Engineer: The target is a DUF1508 domain-containing protein from Actinoplanes.

Target sequence: MAERIIGAMRTADGYWRVEVVKEGRGQWFRVWHGATVVHDRAGISTVQRILGDTFDTLQPVEIESGAA

Starting nanobody sequence: DVQLVESGGGLVQAGGSLRVSCAASGRTSSIKAMGWFRQAPGKEREFVAAINWSGGSTYYADSVKGRFTISRDSAKNTVYLQMNSLKPEDTAVYYCAASRYSALPLWQFPPFYHYWGQGTQVTVSS

Folding the sequences together gives this model.
Amino acid sequence: MAERIIGAMRTADGYWRVEVVKEGRGQWFRVWHGATVVHDRAGISTVQRILGDTFDTLQPVEIESGAA
Amino acid sequence: DVQLVESGGGLVQAGGSLRVSCAASGRTSSIKAMGWFRQAPGKEREFVAAINWSGGSTYYADSVKGRFTISRDSAKNTVYLQMNSLKPEDTAVYYCAASRYSALPLWQFPPFYHYWGQGTQVTVSS
């Protein structure tokens, strides 16, 4: 089953991008820095650990085109 | 370390009302947000409502706005979902969830939540 991106967020400083990924019946976070996936299939605690102090600055952004 | 127990589900006629409850126990001081999800047979689990534990800010799915109210009793570590004007399409197992974080854009997504209850069945007959 193909994955779908159902949400996207960035930190206010723009350094981190976090996607909400859905595949089959599962959902998880994917954490990006630039074009690099830093962590995939992450739970919220992993996202908080990676983003550190910038976690509370997350704000929604437009999902990339082609996402279902 | 946190347990969530839902209660109050049952059978109700369309147009009726029902209140479900979610009691949290264990290390409840870590909870920053709580929410409700539901899953009907053959459908994906969907977000219903969430509440910020400290500030009481609430968030609702469009399908339930104006009909459902989420609330909390911080003295009892309990969250309520008051469901009014019930429709057959509201029939589902309702799940309580809790998160150790308060991050507004994430409330509607299941992986935001650390803890989940077992669910309570709500059936709305026509």
């Amino acid at each position: 089953m193909a994955e779908r991106i159902i949400g996207a967020m960035r930190t206010a400083d723009g350094y981190w991008r976090v996607e909400v990924v859905k595949e089959g019946r599962g959902q998880w976070f994917r954490v990006w820095h630039g074009a690099t996936v830093v962590h995939d299939r992450a739970g919220i605690s992993t996202v908080q650990r990676i983003l550190g102090d910038t976690f509370d600055t997350l704000q929604p952004v437009e999902i990339e085109s082609g996402a279902a | 370390d946190v347990q969530l127990v839902e209660s109050g589900g049952g059978l109700v006629q369309a147009g009726g009302s029902l209140r479900v409850s979610c009691a949290a126990s264990g290390r409840t001081s870590s909870i920053k947000a709580m929410g409700w999800f539901r899953q009907a047979p053959g459908k994906e689990r969907e977000f219903v409502a969430a509440i910020n534990w400290s500030g009481g800010s609430t968030y609702y799915a469009d399908s339930v706005k104006g009909r459902f109210t989420i609330s909390r009793d911080s003295a009892k570590n309990t969250v309520y979902l008051q469901m009014n004007s019930l429709k057959p399409e509201d029939t589902a197992v309702y799940y309580c969830a809790a998160s150790r974080y308060s991050a507004l854009p994430l409330w509607q997504f299941p992986p935001f939540y650390h803890y989940w209850g077992q669910g309570t069945q709500v059936t709305v007959s026509s």

Analyst: All structures and outcomes here are computed predictions, not assay measurements.

Engineer: Numbering sequentially along each chain, the first trial puts leucine in place of Phe109 and valine in place of Pro110, in the binder's CDR3 loop. What happens?

Analyst: The modelled interaction gets much weaker. Originally, Phe109 rests against the target's Ile6 and Val20, and Pro110 against its Gln27. The mutant has no reliable placement, so its contacts cannot explain the loss.

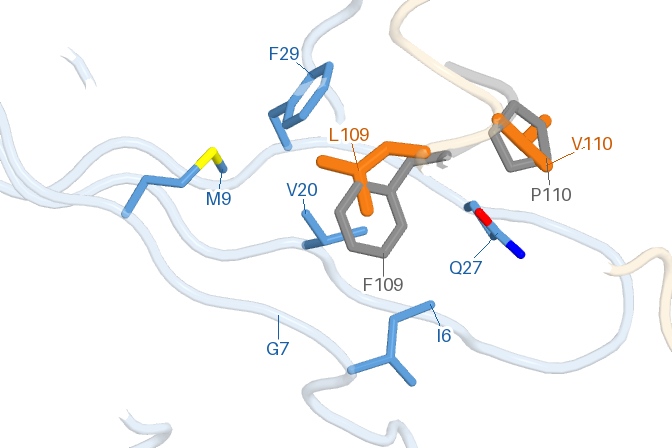
Leucine in place of Phe109 and valine in place of Pro110 near target Ile6, Val20 and Gln27, with old side chains gray, new ones orange and target residues blue. Throughout, dashed lines are the polar contacts of just the one model drawn; a bond that most other predictions lack is treated as absent in the text.

Engineer: What about lysine in place of Arg100 and leucine in place of Phe112?

Analyst: That underperforms the baseline in silico. Arg100 hydrogen-bonds to target Ser45, and Phe112 touches target Ile44. The new arrangement is uncertain, but preserving charge and hydrophobicity is apparently not enough.

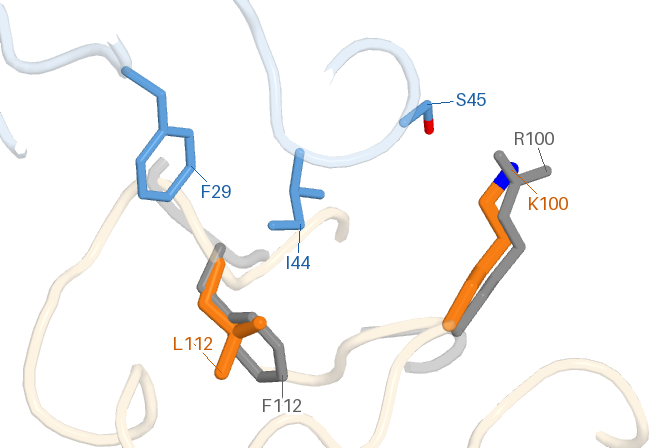
Lysine in place of Arg100 and leucine in place of Phe112, with target Phe29, Ile44 and Ser45.

Engineer: And valine in place of Pro105, with tyrosine in place of Phe109?

Analyst: The predicted effect is positive, making this the baseline. Val105 keeps proline's contacts with target Met9 and Pro60 and adds Leu58. Tyr109 keeps a ring against target Ile6 and Val20 and also reaches Gly7. Either mutation may help by covering more of these strands.

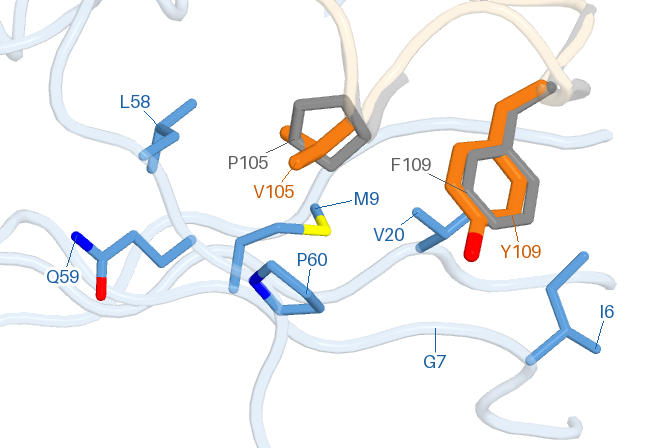
Valine in place of Pro105 and tyrosine in place of Phe109, with target Ile6, Gly7, Met9, Val20, Leu58 and Pro60.

Engineer: How does histidine in place of Tyr101 fare with leucine in place of Pro111?

Analyst: The pair is predicted to be very harmful. Tyr101 lies against the target's helical residues Ile44, Ser45, Gln48 and Phe55, while Pro111 meets its strand at Gln27, Trp28 and Phe29. Either fit could be disrupted, though the mutant's position is unclear.

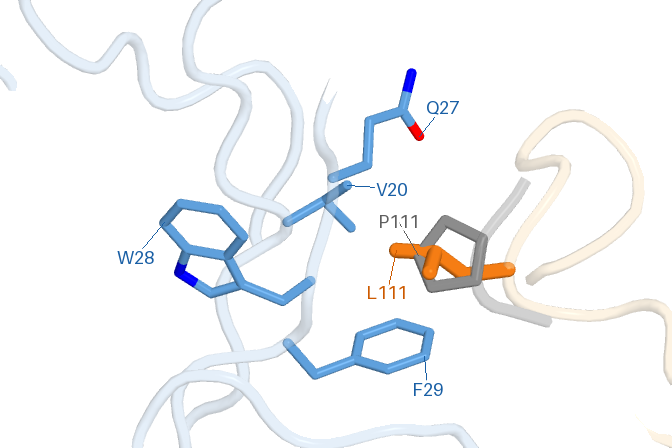
Leucine in place of Pro111, beside target Gln27, Trp28 and Phe29.

Engineer: What comes of lysine in place of Ser102 and glutamate in place of Pro110?

Analyst: They are predicted to stabilize the complex, and both are kept. Glu110 still touches target Gln27 and adds a backbone hydrogen bond to it, a possible source of the gain. Binder position 102 has no lasting target contact before or after, although an indirect contribution remains possible.

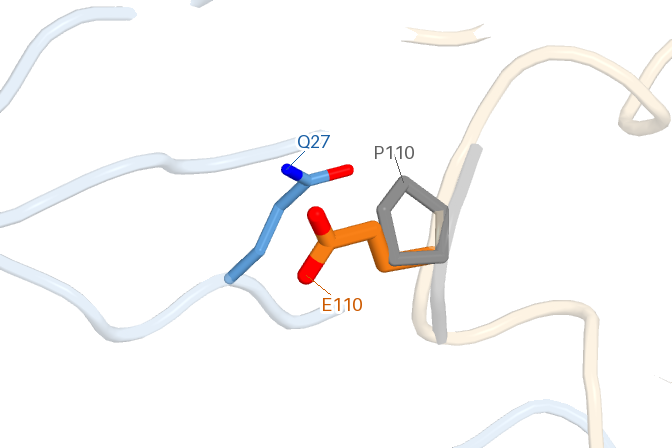
Glutamate in place of Pro110, beside target Gln27.

Engineer: Next is valine in place of Tyr109, with isoleucine in place of His114.

Analyst: This underperforms badly in silico. Val109 touches target Val20 and Phe29 but gives up Ile6 and Gly7, probably for lack of reach. Ile114 stays against target Ile44, but its nonpolar side chain cannot reproduce histidine's hydrogen bond to Ser45.

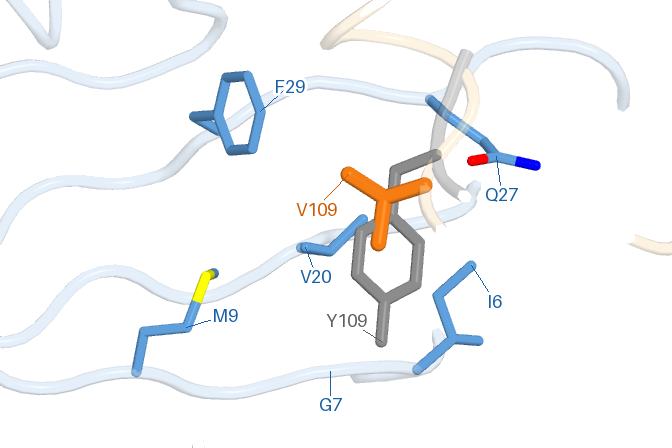
Valine in place of Tyr109, among target Ile6, Gly7, Val20 and Phe29.

Engineer: What about isoleucine in place of Val105 and threonine in place of Tyr109?

Analyst: The predicted effect is strongly negative. Thr109 retains target Val20 but loses Ile6 and Gly7, suggesting that a short side chain cannot span this patch. In the current baseline, Val105 touches target Leu58 and Pro60; isoleucine trades Pro60 for Met9.

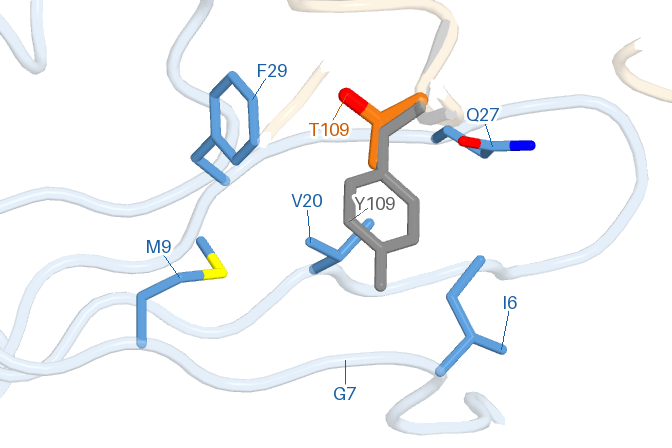
Threonine in place of Tyr109, near target Ile6, Gly7 and Val20.

Engineer: Suppose isoleucine in place of Val105 comes instead with tryptophan in place of Tyr101?

Analyst: The modelled interaction gets weaker. Trp101 keeps target Ile44 and Gln48 and hydrogen-bonds to Ser45, but loses Phe55, so the bulkier ring may fit less well. Ile105 adds target Met9 and Gln59, yet the pair still falls short.

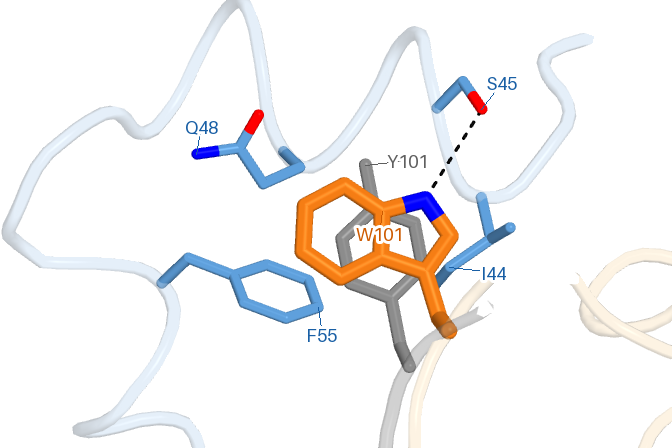
Tryptophan in place of Tyr101, with target Ile44, Ser45, Gln48 and Phe55.

Engineer: And alanine in place of Leu106, with lysine in place of Tyr109?

Analyst: They are predicted to destabilize the complex greatly. Ala106 keeps target Met9 but loses Phe29. Lys109 touches target Ile6 and Val20 and hydrogen-bonds to the Ile6 backbone, but misses Gly7. The loop seems to shift: binder Trp107 gains target Phe55, while Val105 leaves target Leu58, and Glu110 and Pro111 lose their respective backbone hydrogen bonds to target Gln27 and Ile44.

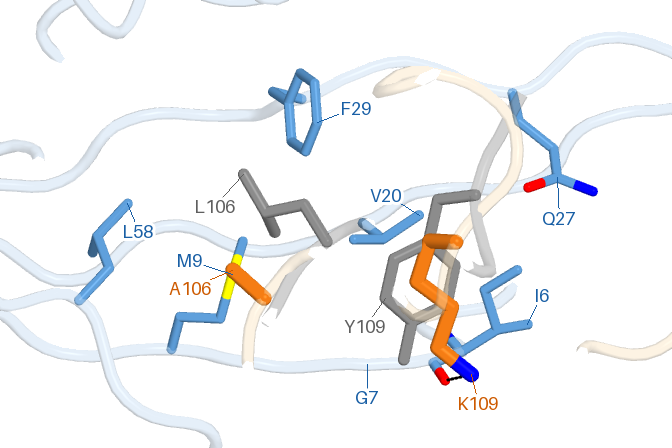
Alanine in place of Leu106 and lysine in place of Tyr109, with target Ile6, Met9, Val20 and Phe29.

Engineer: What follows from aspartate in place of Tyr101 and glutamine in place of Glu110?

Analyst: The combination is predicted to be harmful. Asp101 hydrogen-bonds to target Gln48 but sacrifices tyrosine's broad packing. Gln110 touches target Gln27 without the backbone hydrogen bond. A new contact between binder Leu104 and target Asp56 apparently fails to compensate.

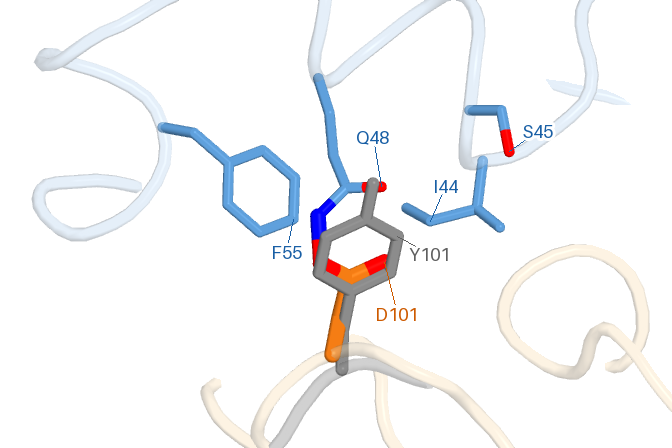
Aspartate in place of Tyr101, near target Ile44, Gln48 and Phe55.

Engineer: How about histidine in place of Tyr109 and glutamate in place of Pro111?

Analyst: The modelled interaction becomes far weaker, and no dependable arrangement emerges. Histidine is smaller and more polar than tyrosine, and glutamate brings charge where proline meets target Trp28 and Phe29. Either could plausibly spoil the packing.

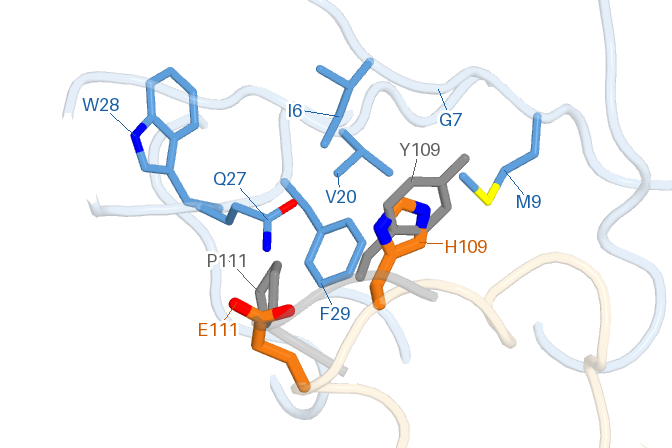
Histidine in place of Tyr109 and glutamate in place of Pro111, with target Ile6, Val20, Trp28 and Phe29.

Engineer: And glutamate in place of Tyr109, with asparagine in place of Pro111?

Analyst: That underperforms by a wide margin in silico, leaving the new contacts uncertain. Pro111 shares a backbone hydrogen bond with target Ile44, which its rigid ring may help position. Glutamate also seems poorly suited to the target's nonpolar Ile6 and Val20.

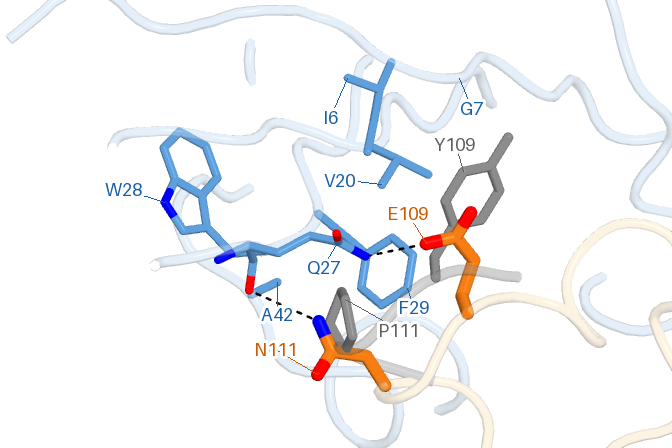
Glutamate in place of Tyr109 and asparagine in place of Pro111, with target Ile6, Val20 and Trp28.

Engineer: What if asparagine in place of Pro111 accompanies glycine in place of Tyr101?

Analyst: The predicted effect is sharply negative, and the binder cannot be placed with confidence. Glycine removes the ring that lies against the target's helices, and both mutations may loosen the loop.

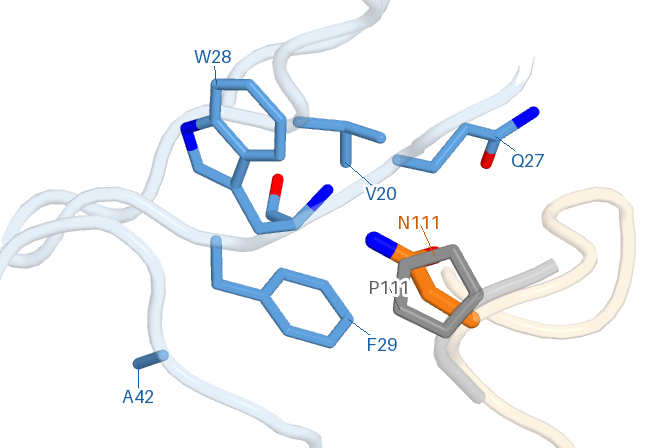
Asparagine in place of Pro111, beside target Gln27, Trp28 and Phe29.

Engineer: Next comes tyrosine in place of Arg100, with methionine in place of Tyr109.

Analyst: This is predicted to be highly harmful. Arginine's hydrogen bond to target Ser45 is at risk, and flexible methionine may be a poor substitute for a flat ring. Without a trustworthy structure, the cause stays open.

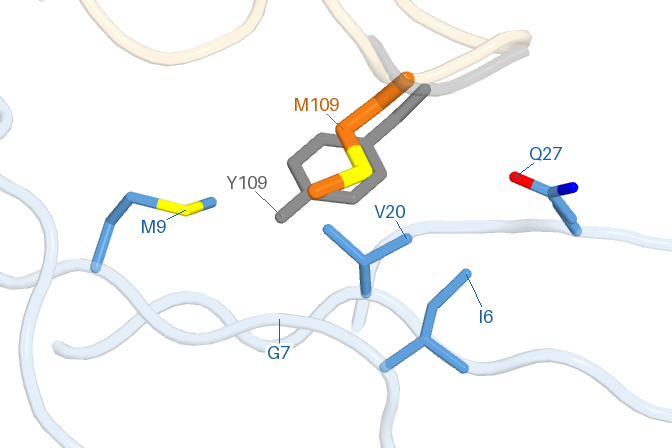
Methionine in place of Tyr109, near target Ile6, Gly7 and Val20.

Engineer: What about methionine in place of Tyr101 and asparagine in place of Tyr109?

Analyst: The modelled interaction weakens greatly. Met101 preserves contact with target Ile44, Gln48 and Phe55 but loses Ser45. Asn109 touches target Val20 and Phe29, abandoning Ile6 and Gly7 as valine does there. That repetition suggests that reaching this strand matters.

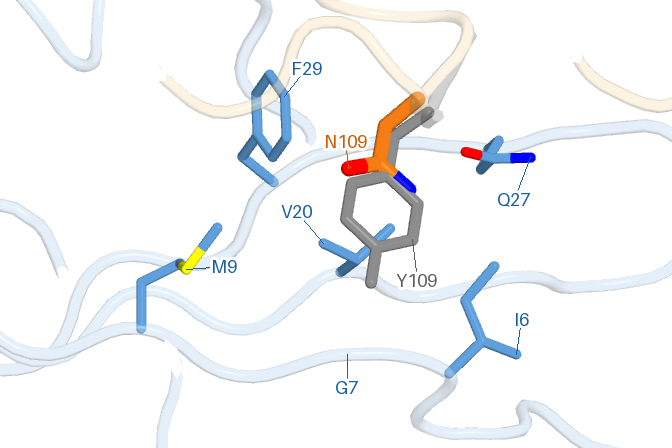
Asparagine in place of Tyr109, among target Ile6, Gly7, Val20 and Phe29.

Engineer: And glutamate in place of Leu106, with methionine in place of Pro111?

Analyst: These are predicted to destabilize the complex severely, with no clear bound geometry. Leu106 sits against target Met9 and Phe29, where burying a charge is probably costly, and methionine lacks proline's backbone constraint.

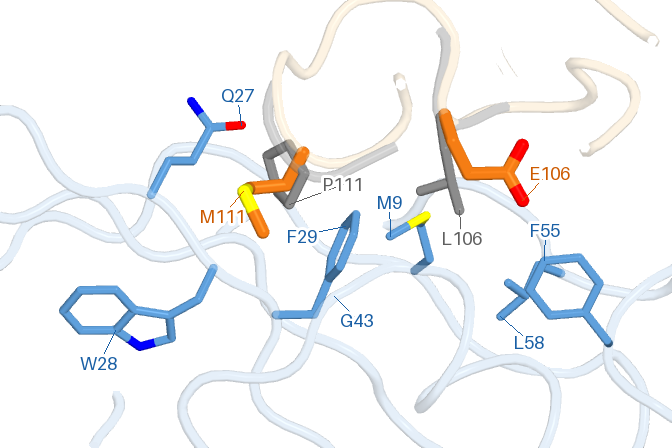
Glutamate in place of Leu106 and methionine in place of Pro111, with target Met9, Trp28 and Phe29.

Engineer: How does arginine in place of Lys32, in CDR1, fare with asparagine in place of Ala103?

Analyst: The pair outperforms the baseline in silico and is carried forward. Ala103 has no persistent target contact in the preceding design, whereas Asn103 touches target Phe55 and hydrogen-bonds to its backbone. Binder Leu106 also gains target Leu58. The amide may anchor the loop, though its effect cannot be separated from position 32, where neither residue steadily touches the target.

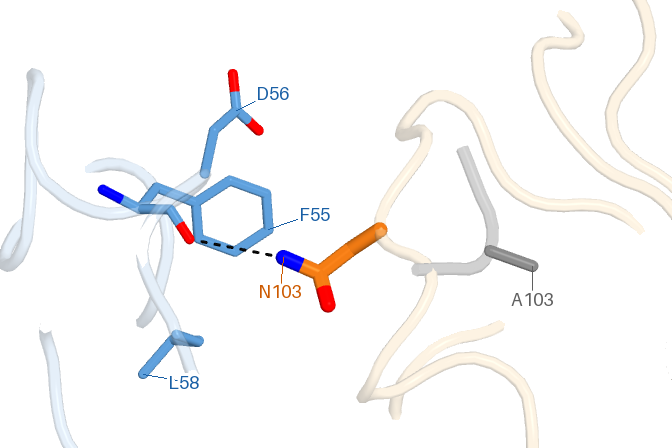
Asparagine in place of Ala103, with target Phe55, Asp56 and Leu58.

Engineer: What about valine in place of Leu106 and aspartate in place of Tyr109?

Analyst: A large negative effect is predicted, and the mutant's placement is unresolved. Leu106 now contacts target Met9, Phe29, Phe55 and Leu58. Valine may be too short for that cluster, while aspartate brings charge toward target Ile6 and Val20.

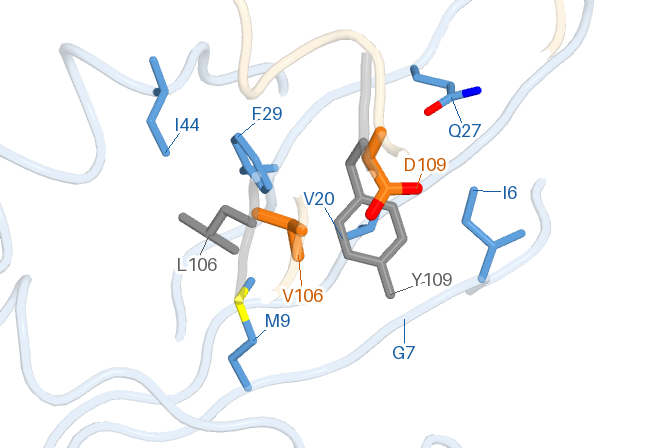
Valine in place of Leu106 and aspartate in place of Tyr109, with target Ile6, Met9, Val20 and Phe29.

Engineer: And aspartate in place of Asn52, in CDR2, with aspartate in place of His114?

Analyst: Together they are predicted to be helpful, and both stay. The contacts do not readily explain why. Position 52 has no stable target contact either way, and Asp114 only grazes target Ile44. The hydrogen bonds from binder His114 and Arg100 to target Ser45 disappear, although Pro111 gains target Val20.

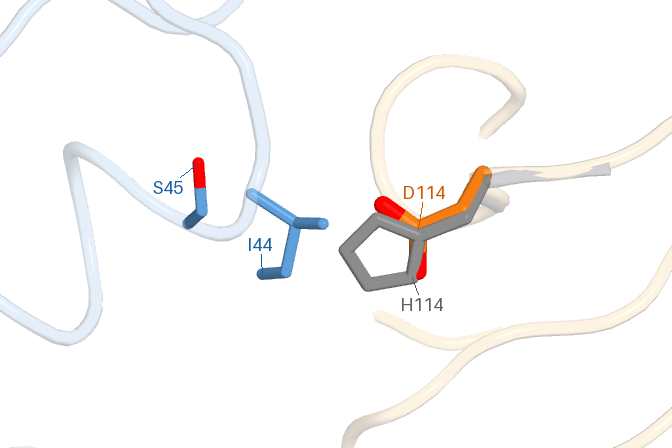
Aspartate in place of His114, near target Ile44 and Ser45.

Engineer: Which design is best overall?

Analyst: This last one, which far outperforms the start in silico. It carries the new residues Arg32, Asp52, Lys102, Asn103, Val105, Tyr109, Glu110 and Asp114.

Final sequence: DVQLVESGGGLVQAGGSLRVSCAASGRTSSIRAMGWFRQAPGKEREFVAAIDWSGGSTYYADSVKGRFTISRDSAKNTVYLQMNSLKPEDTAVYYCAASRYKNLVLWQYEPFYDYWGQGTQVTVSS

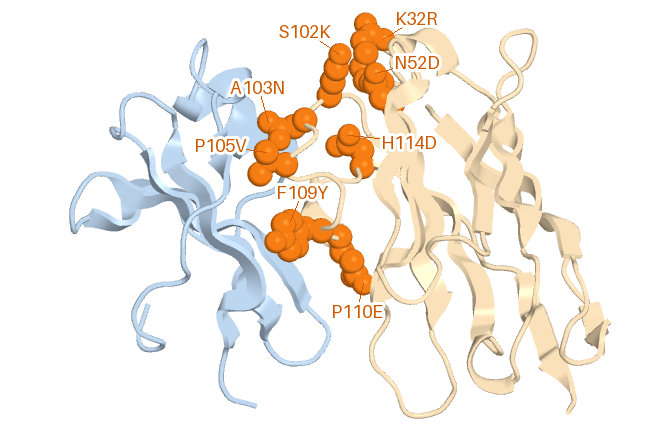
The whole final complex, with the target pale blue, the binder pale orange and side chains that differ from the start as orange spheres.

Engineer: What does this target want from a binder?

Analyst: The predictions favor a CDR3 with well-fitted rings and nonpolar side chains. Tyr101 and Phe112 cover the target's helical surface around Ile44, and Tyr109 spans target Ile6, Gly7 and Val20. Val105 and Leu106 gather around target Met9, while Pro111 fits against target Gln27, Trp28 and Phe29.

Polar support comes from Asn103 and Pro111, which hydrogen-bond to the target backbone at Phe55 and Ile44, respectively. Glu110 rests against target Gln27, and the binder's framework Glu44 forms salt bridges with target Arg4 and Lys22. Hydrogen bonds to target Ser45 appear dispensable.

The predictions disfavor losing the six-membered ring at binder position 109, shortening or charging Leu106, and replacing Tyr101 or Pro111. Because every trial pairs mutations, these preferences remain inferences.